Target, the VRR-NUC domain-containing protein from Bacillota: MLEKDIEQKLKVSLERMGCLVMKFVSPGNSGVPDRLVFIPGGRLLLVELKRPGKKLRPLQKVWKRKFEALGFMHFVVDCDEDILALTRVVQKIRGDNA
Binder, the starting nanobody: EVQLAESGGGLVEPGGSLRLSCAASGRSFTIFIMGWGRQAPGKQRELVATIQRGRHTDYVDSVKGRFTISRDNAKNTVYLQMNSLKPEDTAVYYCNALATDDDGRMKDSWGQGTQVTVSS

This is the structural model for those sequences.
């Protein structure tokens, strides 16, 4: 499964839930997460897209820790199961199932 | 890995109160959402209350106004204050935590459960 396929599935799934899924590009800041996910209610998630089985590189882990220290959630997505799990996270954040 | 330890369950009369506690422990995780679920005999487990890192709380309608979830971020501990208890609240109550590890992998963890029985 190509990263492009995972990206498109993620975008479609989360946009159905009212989210905006945008590419994150920060010139001069190598290793920032691939995607910003904006959630109704003023919340934001950071998502790193990976080819199946690939792990975060050290610089990517540094960015994960920086964003988490500021209180943002950071997730790795490399398969359909991760996409489904992330939709459940969005549901919890929105309070849809409580 | 996240380990969750619940306490505070017991037997109580209708109209009574209980306070449940759950401590999260382990290495190399960041917890974003904590909560409580319950499972009555013969039923599926349901989330009844969630709390995000000290900001937003959500409840199912059946416990709204009676249950209060709170969180001590310094101790990674979540509490459920249960007031005006009814026999239909009888269930095993499970602590829940949504966290990520150092690799960014999502972990949705549940504790072993604590029994709450509301009976005359």
């Amino acid at each position: 499964m190509l990263e492009k396929d995972i990206e498109q599935k993620l975008k479609v799934s989360l946009e159905r839930m009212g989210c905006l899924v945008m590419k994150f590009v920060s010139p001069g800041n190598s290793g920032v997460p691939d995607r910003l996910v904006f959630i109704p209610g003023g919340r934001l998630l950071l998502v790193e897209l990976k080819r199946p089985g690939k792990k975060l590189r050290p610089l990517q882990k540094v960015w994960k820790r920086k964003f988490e220290a500021l209180g943002f959630m950071h997730f790795v997505v490399d398969c359909d199961e991760d996409i489904l799990a992330l939709t459940r996270v969005v549901q919890k954040i929105r309070g849809d199932n409580a | 890995e996240v380990q969750l330890a619940e306490s505070g369950g017991g037997l109580v009369e209708p109209g009574g109160s209980l306070r449940l506690s759950c401590a999260a422990s382990g290495r190399s995780f960041t917890i974003f959402i904590m909560g409580w679920g319950r499972q009555a005999p013969g039923k599926q487990r349901e989330l009844v209350a969630t709390i995000q890192r000290g900001r937003h709380t959500d409840y199912v309608d059946s416990v709204k106004g009676r249950f209060t979830i709170s969180r001590d971020n310094a101790k990674n501990t979540v509490y459920l204050q249960m007031n005006s208890l009814k026999p239909e609240d009888t269930a095993v109550y499970y602590c829940n935590a949504l966290a990520t590890d150092d690799d960014g992998r999502m972990k949705d963890s549940w504790g072993q459960g604590t029994q709450v029985t509301v009976s005359s």

Both chains are numbered sequentially from their first residue, so binder numbers do not follow an antibody scheme. Every structure and every binding outcome in these notes is computed; none is measured.

The site on the target mixes charge and grease. Lys55, Lys61, Lys64, Lys92 and Arg43 supply positive charge; Glu68, Asp78 and Asp82 supply negative charge. Between them lie Met73, Phe75, Ala85, Leu86 and Val89. The starting binder meets this surface mostly with CDR3: Asp103 pairs with target Lys61, Arg105 with target Asp78 and Asp82, Asp108 with target Lys92, and Met106 sits against the greasy patch. CDR1 and CDR2 cover the edges. Each trial below modifies the parent sequence, meaning the best design so far.

## Trial 1: Gln52 and Asp103

Two swaps come together: glutamate in place of Gln52 in CDR2, and glutamate in place of Asp103 in CDR3. This variant of the binder is predicted to gain affinity, and it becomes the parent sequence. Gln52 has only loose contact with target Arg43, Lys92 and Ile93; Glu52 forms a salt bridge with Arg43 and rests on Met73. Asp103 already pairs with target Lys61. Glu103 keeps that pairing, lies against Lys55, and its side chain hydrogen-bonds to the backbone of Leu56. A likely reason is that negative charge, with a little more reach at 103, suits this basic surface. The trial cannot divide the credit.

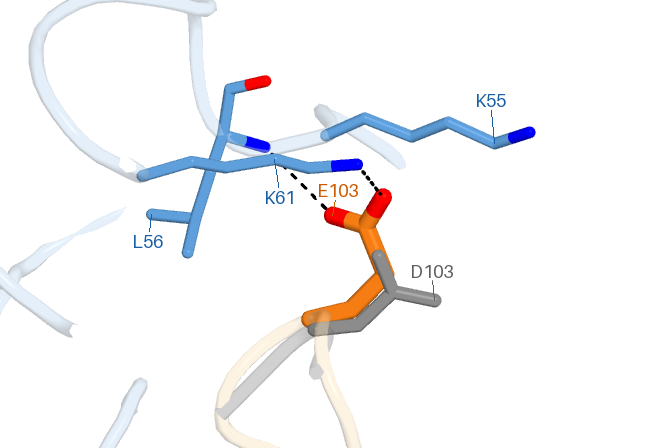
Glutamate in place of Asp103, with the old side chain in gray, the new one in orange, and target residues Lys55, Leu56 and Lys61 in blue. Each close-up shows one of several predicted models, with close polar atoms joined by dashes; only those that persist from model to model count as bonds in the text.

## Trial 2: Thr30 and Met106

What is modeled in this case is glycine in place of Thr30 in CDR1 and phenylalanine in place of Met106 in CDR3, and the pair appears to impair binding to the target. The parent sequence stands. Thr30 is only lightly in touch with target Glu68, and Gly30 loses even that. Met106 nestles among target Phe75, Asp82, Ala85 and Leu86, whereas Phe106 touches Ala85 and Val89. Perhaps the rigid aromatic ring fits this patch less well than flexible methionine, but the swaps are not separated.

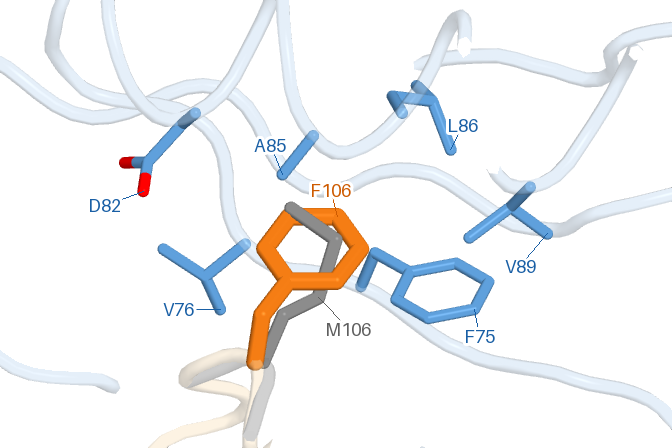
Phenylalanine in place of Met106, near target residues Phe75, Val76, Asp82, Ala85, Leu86 and Val89.

## Trial 3: Thr30, Asp102 and Asp108

The substitution set is alanine in place of Thr30, arginine in place of Asp102 and glutamate in place of Asp108, the last two in CDR3. Its predicted standing against the parent sequence: it underperforms by a wide margin, and is dropped. In the parent sequence, Asp102 lies loosely near target Leu56, Lys61 and Lys64, and Asp108 pairs with target Lys92. The model finds no placement of the variant it can trust, so new contacts cannot be read. Arginine at 102 would put positive charge beside two lysines, a plausible cause of trouble, though not an isolated one.

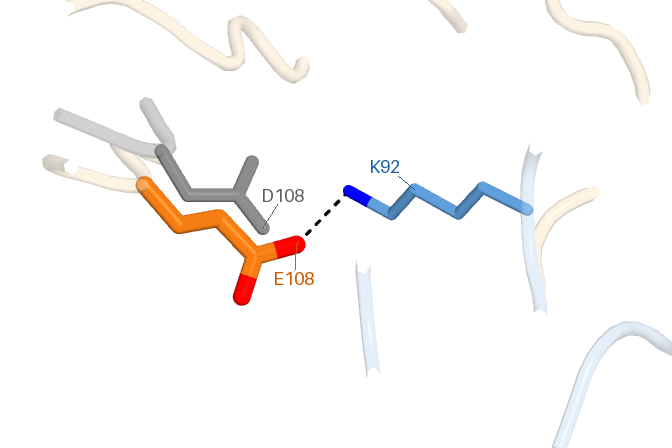
Glutamate in place of Asp108, near target Lys92.

## Trial 4: Arg53 and Glu103

Given tyrosine in place of Arg53 in CDR2 and alanine in place of Glu103, the model would expect binding that is greatly diminished. The parent sequence is kept. Arg53 only grazes target Glu68. Glu103 does much more, with its salt bridge to target Lys61, its hydrogen bond to the backbone of Leu56 and its contact with Lys55. Alanine has no charge or polar group to replace these, which probably matters, but the variant's pose is too uncertain to show how.

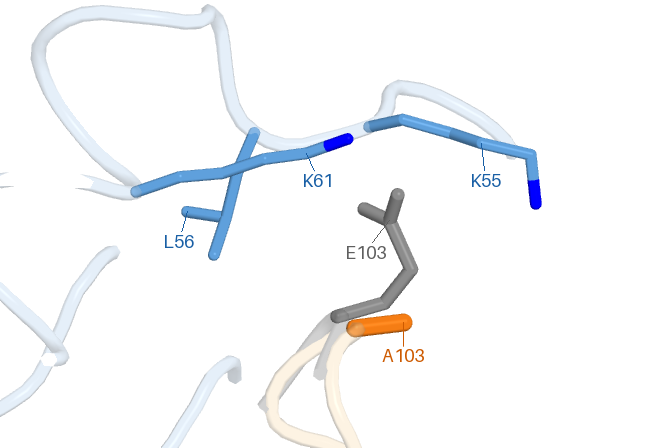
Alanine in place of Glu103, near target residues Lys55, Leu56 and Lys61.

## Trial 5: Glu52 and Gly104

All told, the variant with lysine in place of Glu52 and leucine in place of Gly104 in CDR3 is predicted to bind the target far more weakly, so it is set aside. Glu52 pairs with target Arg43; a lysine there would face like charge, and repulsion is a fair inference. Gly104 shares a backbone-to-backbone hydrogen bond with target Val76. No reliable pose emerges for the variant, so the fate of either contact stays open.

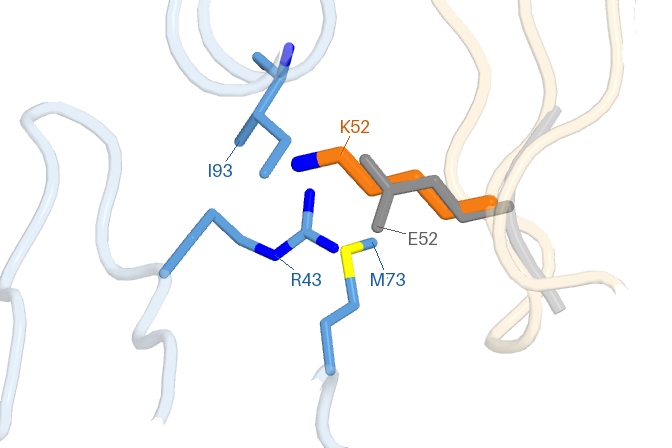
Lysine in place of Glu52, laid onto the earlier design's pose, near target residues Arg43, Met73 and Ile93.

## Trial 6: Phe32, Asp101 and Asp102

With leucine in place of Phe32 in CDR1, asparagine in place of Asp101 and glutamate in place of Asp102, the variant of the binder is predicted to keep its affinity, about level with the parent sequence, which stays. Phe32 lies against target Glu68 and Met73; Leu32 lies against Met73 and Phe75, so one greasy contact set replaces another. Residue 101 hydrogen-bonds to target Lys64 through its own backbone, which may be why changing its side chain leaves that bond in place. Residue 102 stays loosely placed either way.

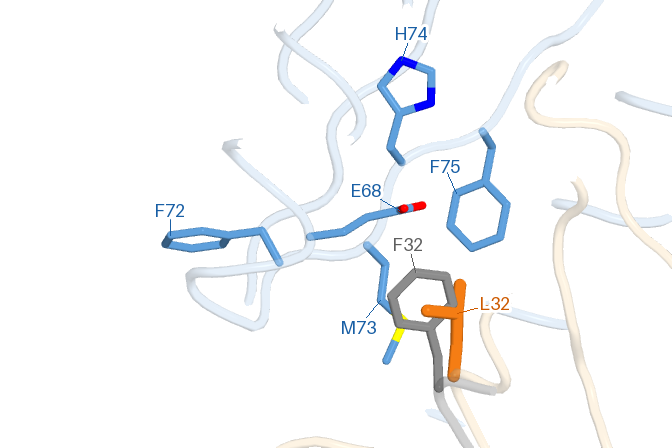
Leucine in place of Phe32, near target residues Glu68, Phe72, Met73, His74 and Phe75.

## Trial 7: Arg105

What is modeled in this case is a single swap, lysine in place of Arg105 in CDR3, and it appears to leave predicted binding to the target about unaffected. The parent sequence does not change. Arg105 forms salt bridges with target Asp78 and Asp82. Lys105 forms both as well, and also touches Val76. The simplest inference is that the two acids need a positive partner and accept either kind.

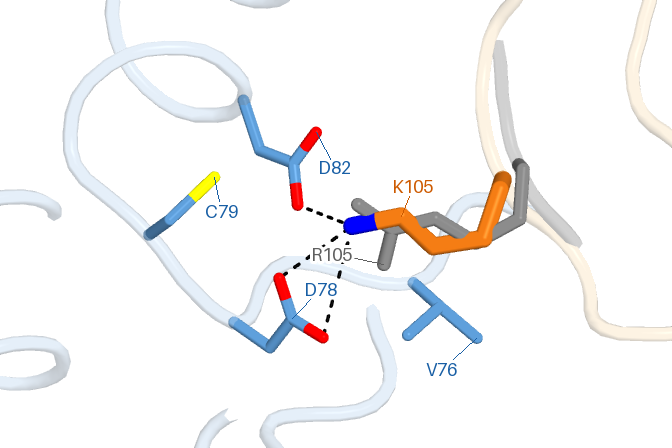
Lysine in place of Arg105, near target residues Val76, Asp78, Cys79 and Asp82.

## Trial 8: Asp58

The substitution set is one swap, asparagine in place of Asp58 in CDR2. Its predicted standing against the parent sequence: it outperforms it, and Asn58 is carried forward. Asp58 simply rests on target Gly95. Asn58 keeps that contact, and its side chain adds hydrogen bonds to the backbone of Lys92 and Ile93. Because nothing else changes, the predicted gain belongs to this swap, and the new hydrogen bonds are its likely source.

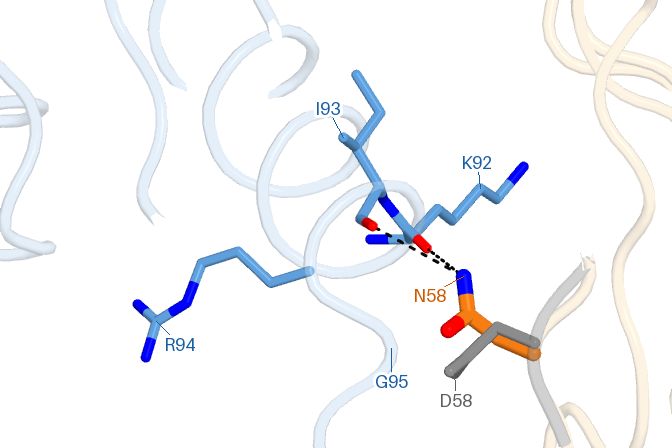
Asparagine in place of Asp58, near target residues Lys92, Ile93, Arg94 and Gly95.

## Trial 9: His56 and Gly104

Given tryptophan in place of His56 in CDR2 and methionine in place of Gly104, the model would expect binding that is diminished. The parent sequence remains. His56 hydrogen-bonds to target Arg43; Trp56 only stacks against it. Met104 gains contact with target Lys61, Lys64 and Arg65 but gives up the backbone bond to Val76. Nearby, Thr100 leaves Phe75, Asp101 loses its bond to Lys64, and Glu103 leaves Lys55. Greasy bulk at 104 may disturb the loop, though Trp56 could share the blame.

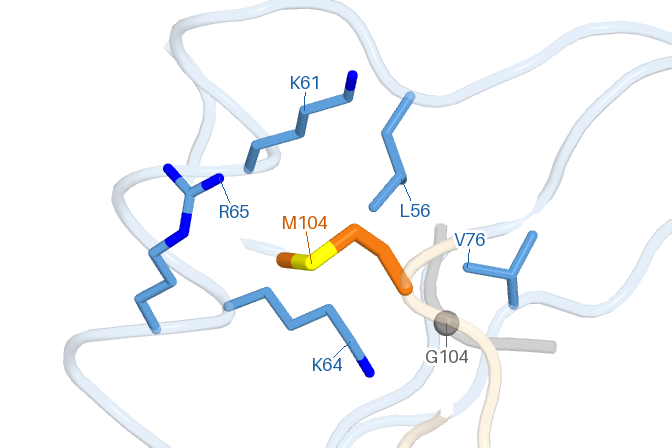
Methionine in place of Gly104, near target residues Leu56, Lys61, Lys64, Arg65 and Val76.

## Trial 10: Asn96 and Gly104

All told, the variant with tyrosine in place of Asn96 in CDR3 and isoleucine in place of Gly104 is predicted to bind the target far more weakly, and it goes no further. Asn96 hydrogen-bonds to target Lys92, while Tyr96 merely lies against it. Ile104 has no lasting contact with the target, so the bond to Val76 is gone. Glu103 also loses Lys55 and the backbone of Leu56. Bulk at 104 is again a reasonable suspect, but not a proven one.

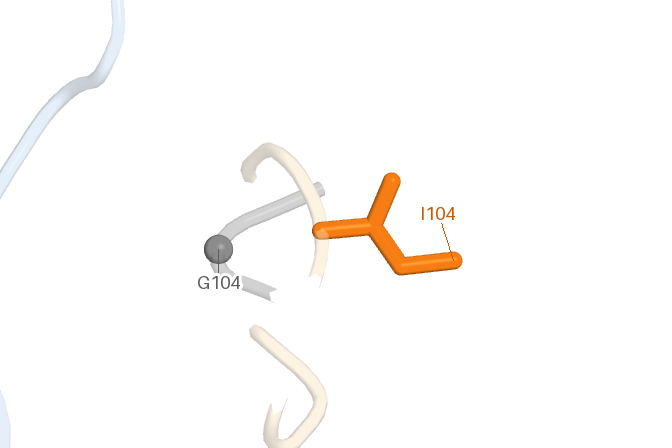
Isoleucine in place of Gly104, with the old binder laid onto the new pose and no target residue close enough to be drawn.

## Trial 11: Asp102 and Glu103

With glutamate in place of Asp102 and tryptophan in place of Glu103, the variant of the binder is predicted to lose affinity. The parent sequence holds. Residue 102 touches the target as lightly as before. Trp103 still covers target Lys55 and Lys61, but the salt bridge to Lys61 and the hydrogen bond to Leu56 vanish. An uncharged ring probably serves less well than an acid between two lysines.

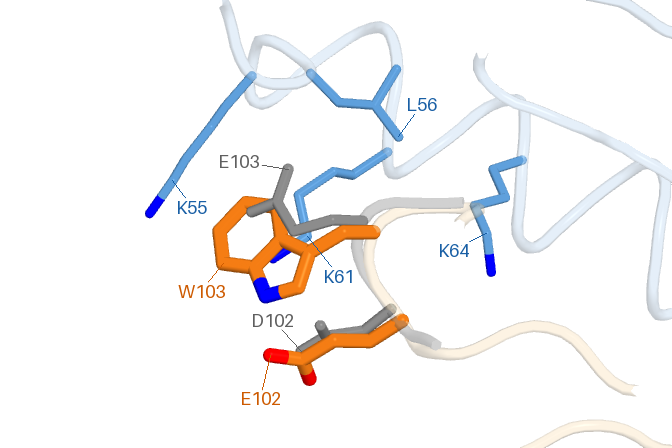
Tryptophan in place of Glu103 and glutamate in place of Asp102, near target residues Lys55, Leu56, Lys61 and Lys64.

## Trial 12: Gly54 and Glu103

What is modeled in this case is proline in place of Gly54 in CDR2 and aspartate in place of Glu103, and the pair appears to impair predicted binding to the target. It is not adopted. Position 54 has no lasting target contact before or after. Asp103 pairs with both Lys55 and Lys61 but loses the hydrogen bond to the backbone of Leu56. Aspartate is the shorter acid, which may explain that loss; any effect of proline on the loop is not visible in the contacts.

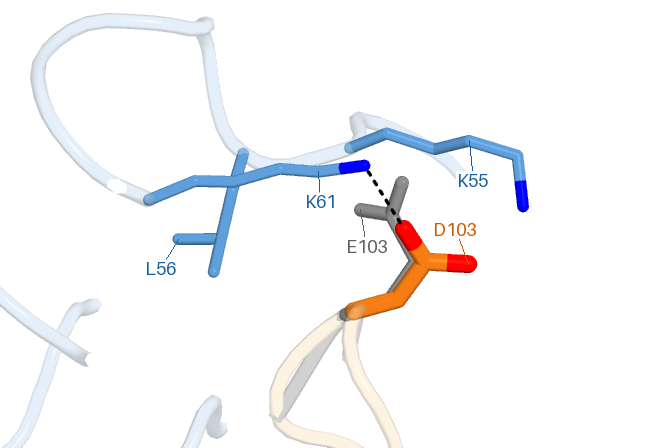
Aspartate in place of Glu103, near target residues Lys55, Leu56 and Lys61.

## Trial 13: Phe32, Arg53 and Arg105

The substitution set is tyrosine in place of Phe32, lysine in place of Arg53 and lysine in place of Arg105. Its predicted standing against the parent sequence: it outperforms it, and all three swaps are carried forward. Phe32 touches target Glu68 and Met73. Tyr32 keeps both, adds His74 and Phe75, and hydrogen-bonds to Glu68 and to the backbone of His74. Position 53 has no steady contact either way, and Lys105 keeps both salt bridges. Thr100 also gains a hydrogen bond to Lys64. Tyrosine's added polar group is the likeliest contributor, but the trial does not isolate it.

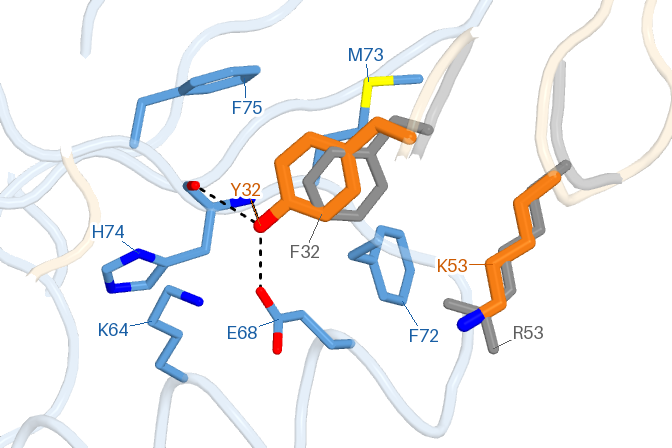
Tyrosine in place of Phe32 and lysine in place of Arg53, near target residues Lys64, Glu68, Phe72, Met73, His74 and Phe75.

## Trial 14: Asp108

Given asparagine in place of Asp108, the model would expect binding that is about unaltered. The parent sequence stays. Asp108 forms a salt bridge with target Lys92, while the uncharged Asn108 only brushes it. Losing the salt bridge at so little predicted cost suggests that this one contributes little.

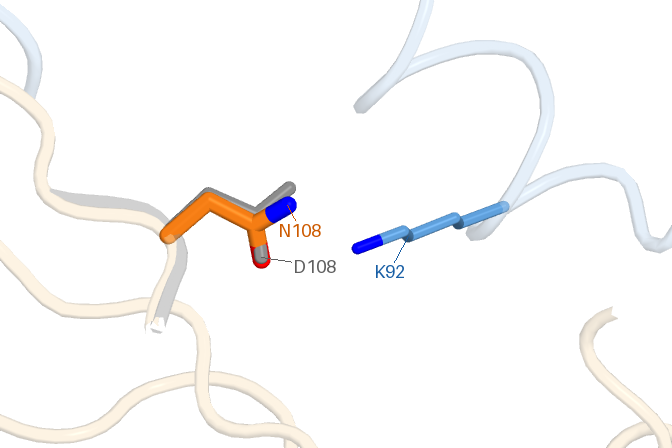
Asparagine in place of Asp108, near target Lys92.

## Trial 15: Asn58 and Lys105

All told, the variant with aspartate in place of Asn58 and arginine in place of Lys105 is predicted to bind the target more weakly, and is not kept. Asp58 still rests on target Gly95 but loses the hydrogen bond to the backbone of Lys92. Arg105 repeats every contact of Lys105. The loss at 58 is therefore the likelier cause, in line with the single swap there in Trial 8.

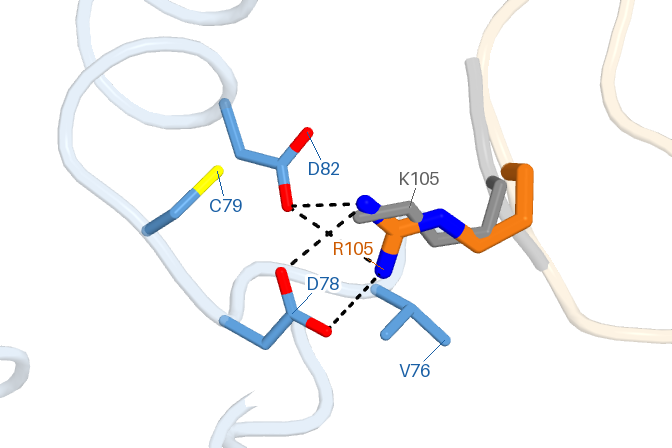
Arginine in place of Lys105, near target residues Val76, Asp78, Cys79 and Asp82.

## Trial 16: Gly104 and Asp108

With valine in place of Gly104 and glutamate in place of Asp108, the variant of the binder is predicted to lose affinity by a wide margin. The parent sequence is retained. Glu108 keeps the salt bridge with target Lys92. Val104 has no steady contact, and the bond to Val76 is lost. Asp102 gains a salt bridge with Arg65, yet Thr100 loses Lys64 and Phe75, and Glu103 leaves Lys55. Valine's bulk at 104 is the likelier problem.

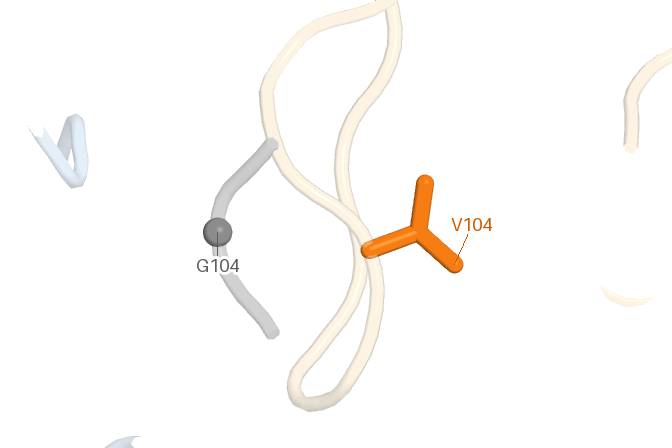
Valine in place of Gly104, with the old binder laid onto the new pose and no target residue close enough to be drawn.

## The final design

The overall best is the parent sequence set in Trial 13. It differs from the start by Tyr32, Glu52, Lys53, Asn58, Glu103 and Lys105, and is predicted to bind far more strongly than the start.

Final binder: EVQLAESGGGLVEPGGSLRLSCAASGRSFTIYIMGWGRQAPGKQRELVATIEKGRHTNYVDSVKGRFTISRDNAKNTVYLQMNSLKPEDTAVYYCNALATDDEGKMKDSWGQGTQVTVSS

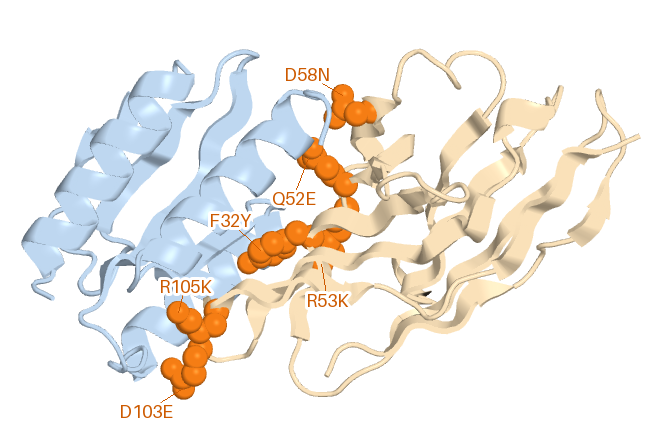
The whole final complex, with the target in pale blue, the binder in pale orange, and the side chains that differ from the start as orange spheres.

## What this target wants from a binder

The predictions favor matching charge to each part of the site. At 103, between target Lys55 and Lys61, they favor glutamate: sets carrying aspartate, alanine or tryptophan there all fall behind, though always with a partner swap. At 52, an acid suits target Arg43, and a set with lysine there fares badly. At 105, a positive side chain answers target Asp78 and Asp82, and lysine and arginine look interchangeable.

Position 58 gives the clearest lesson, because it was tested alone: asparagine, which can hydrogen-bond to the target's backbone, is favored over aspartate. At 32, tyrosine offers both an aromatic face and a polar group, though its benefit is not isolated and leucine is tolerated in one set. At 106, methionine looks better suited to the greasy patch than phenylalanine, with the same caution.

Keep Gly104. Leucine, methionine, isoleucine and valine there all appear in weakened sets, never alone, and wherever the pose can be read the backbone bond to target Val76 is gone. Avoid adding positive charge near the target's lysines and Arg43. Finally, do not assume that every salt bridge pays: the one from Asp108 to target Lys92 can be lost with little predicted change.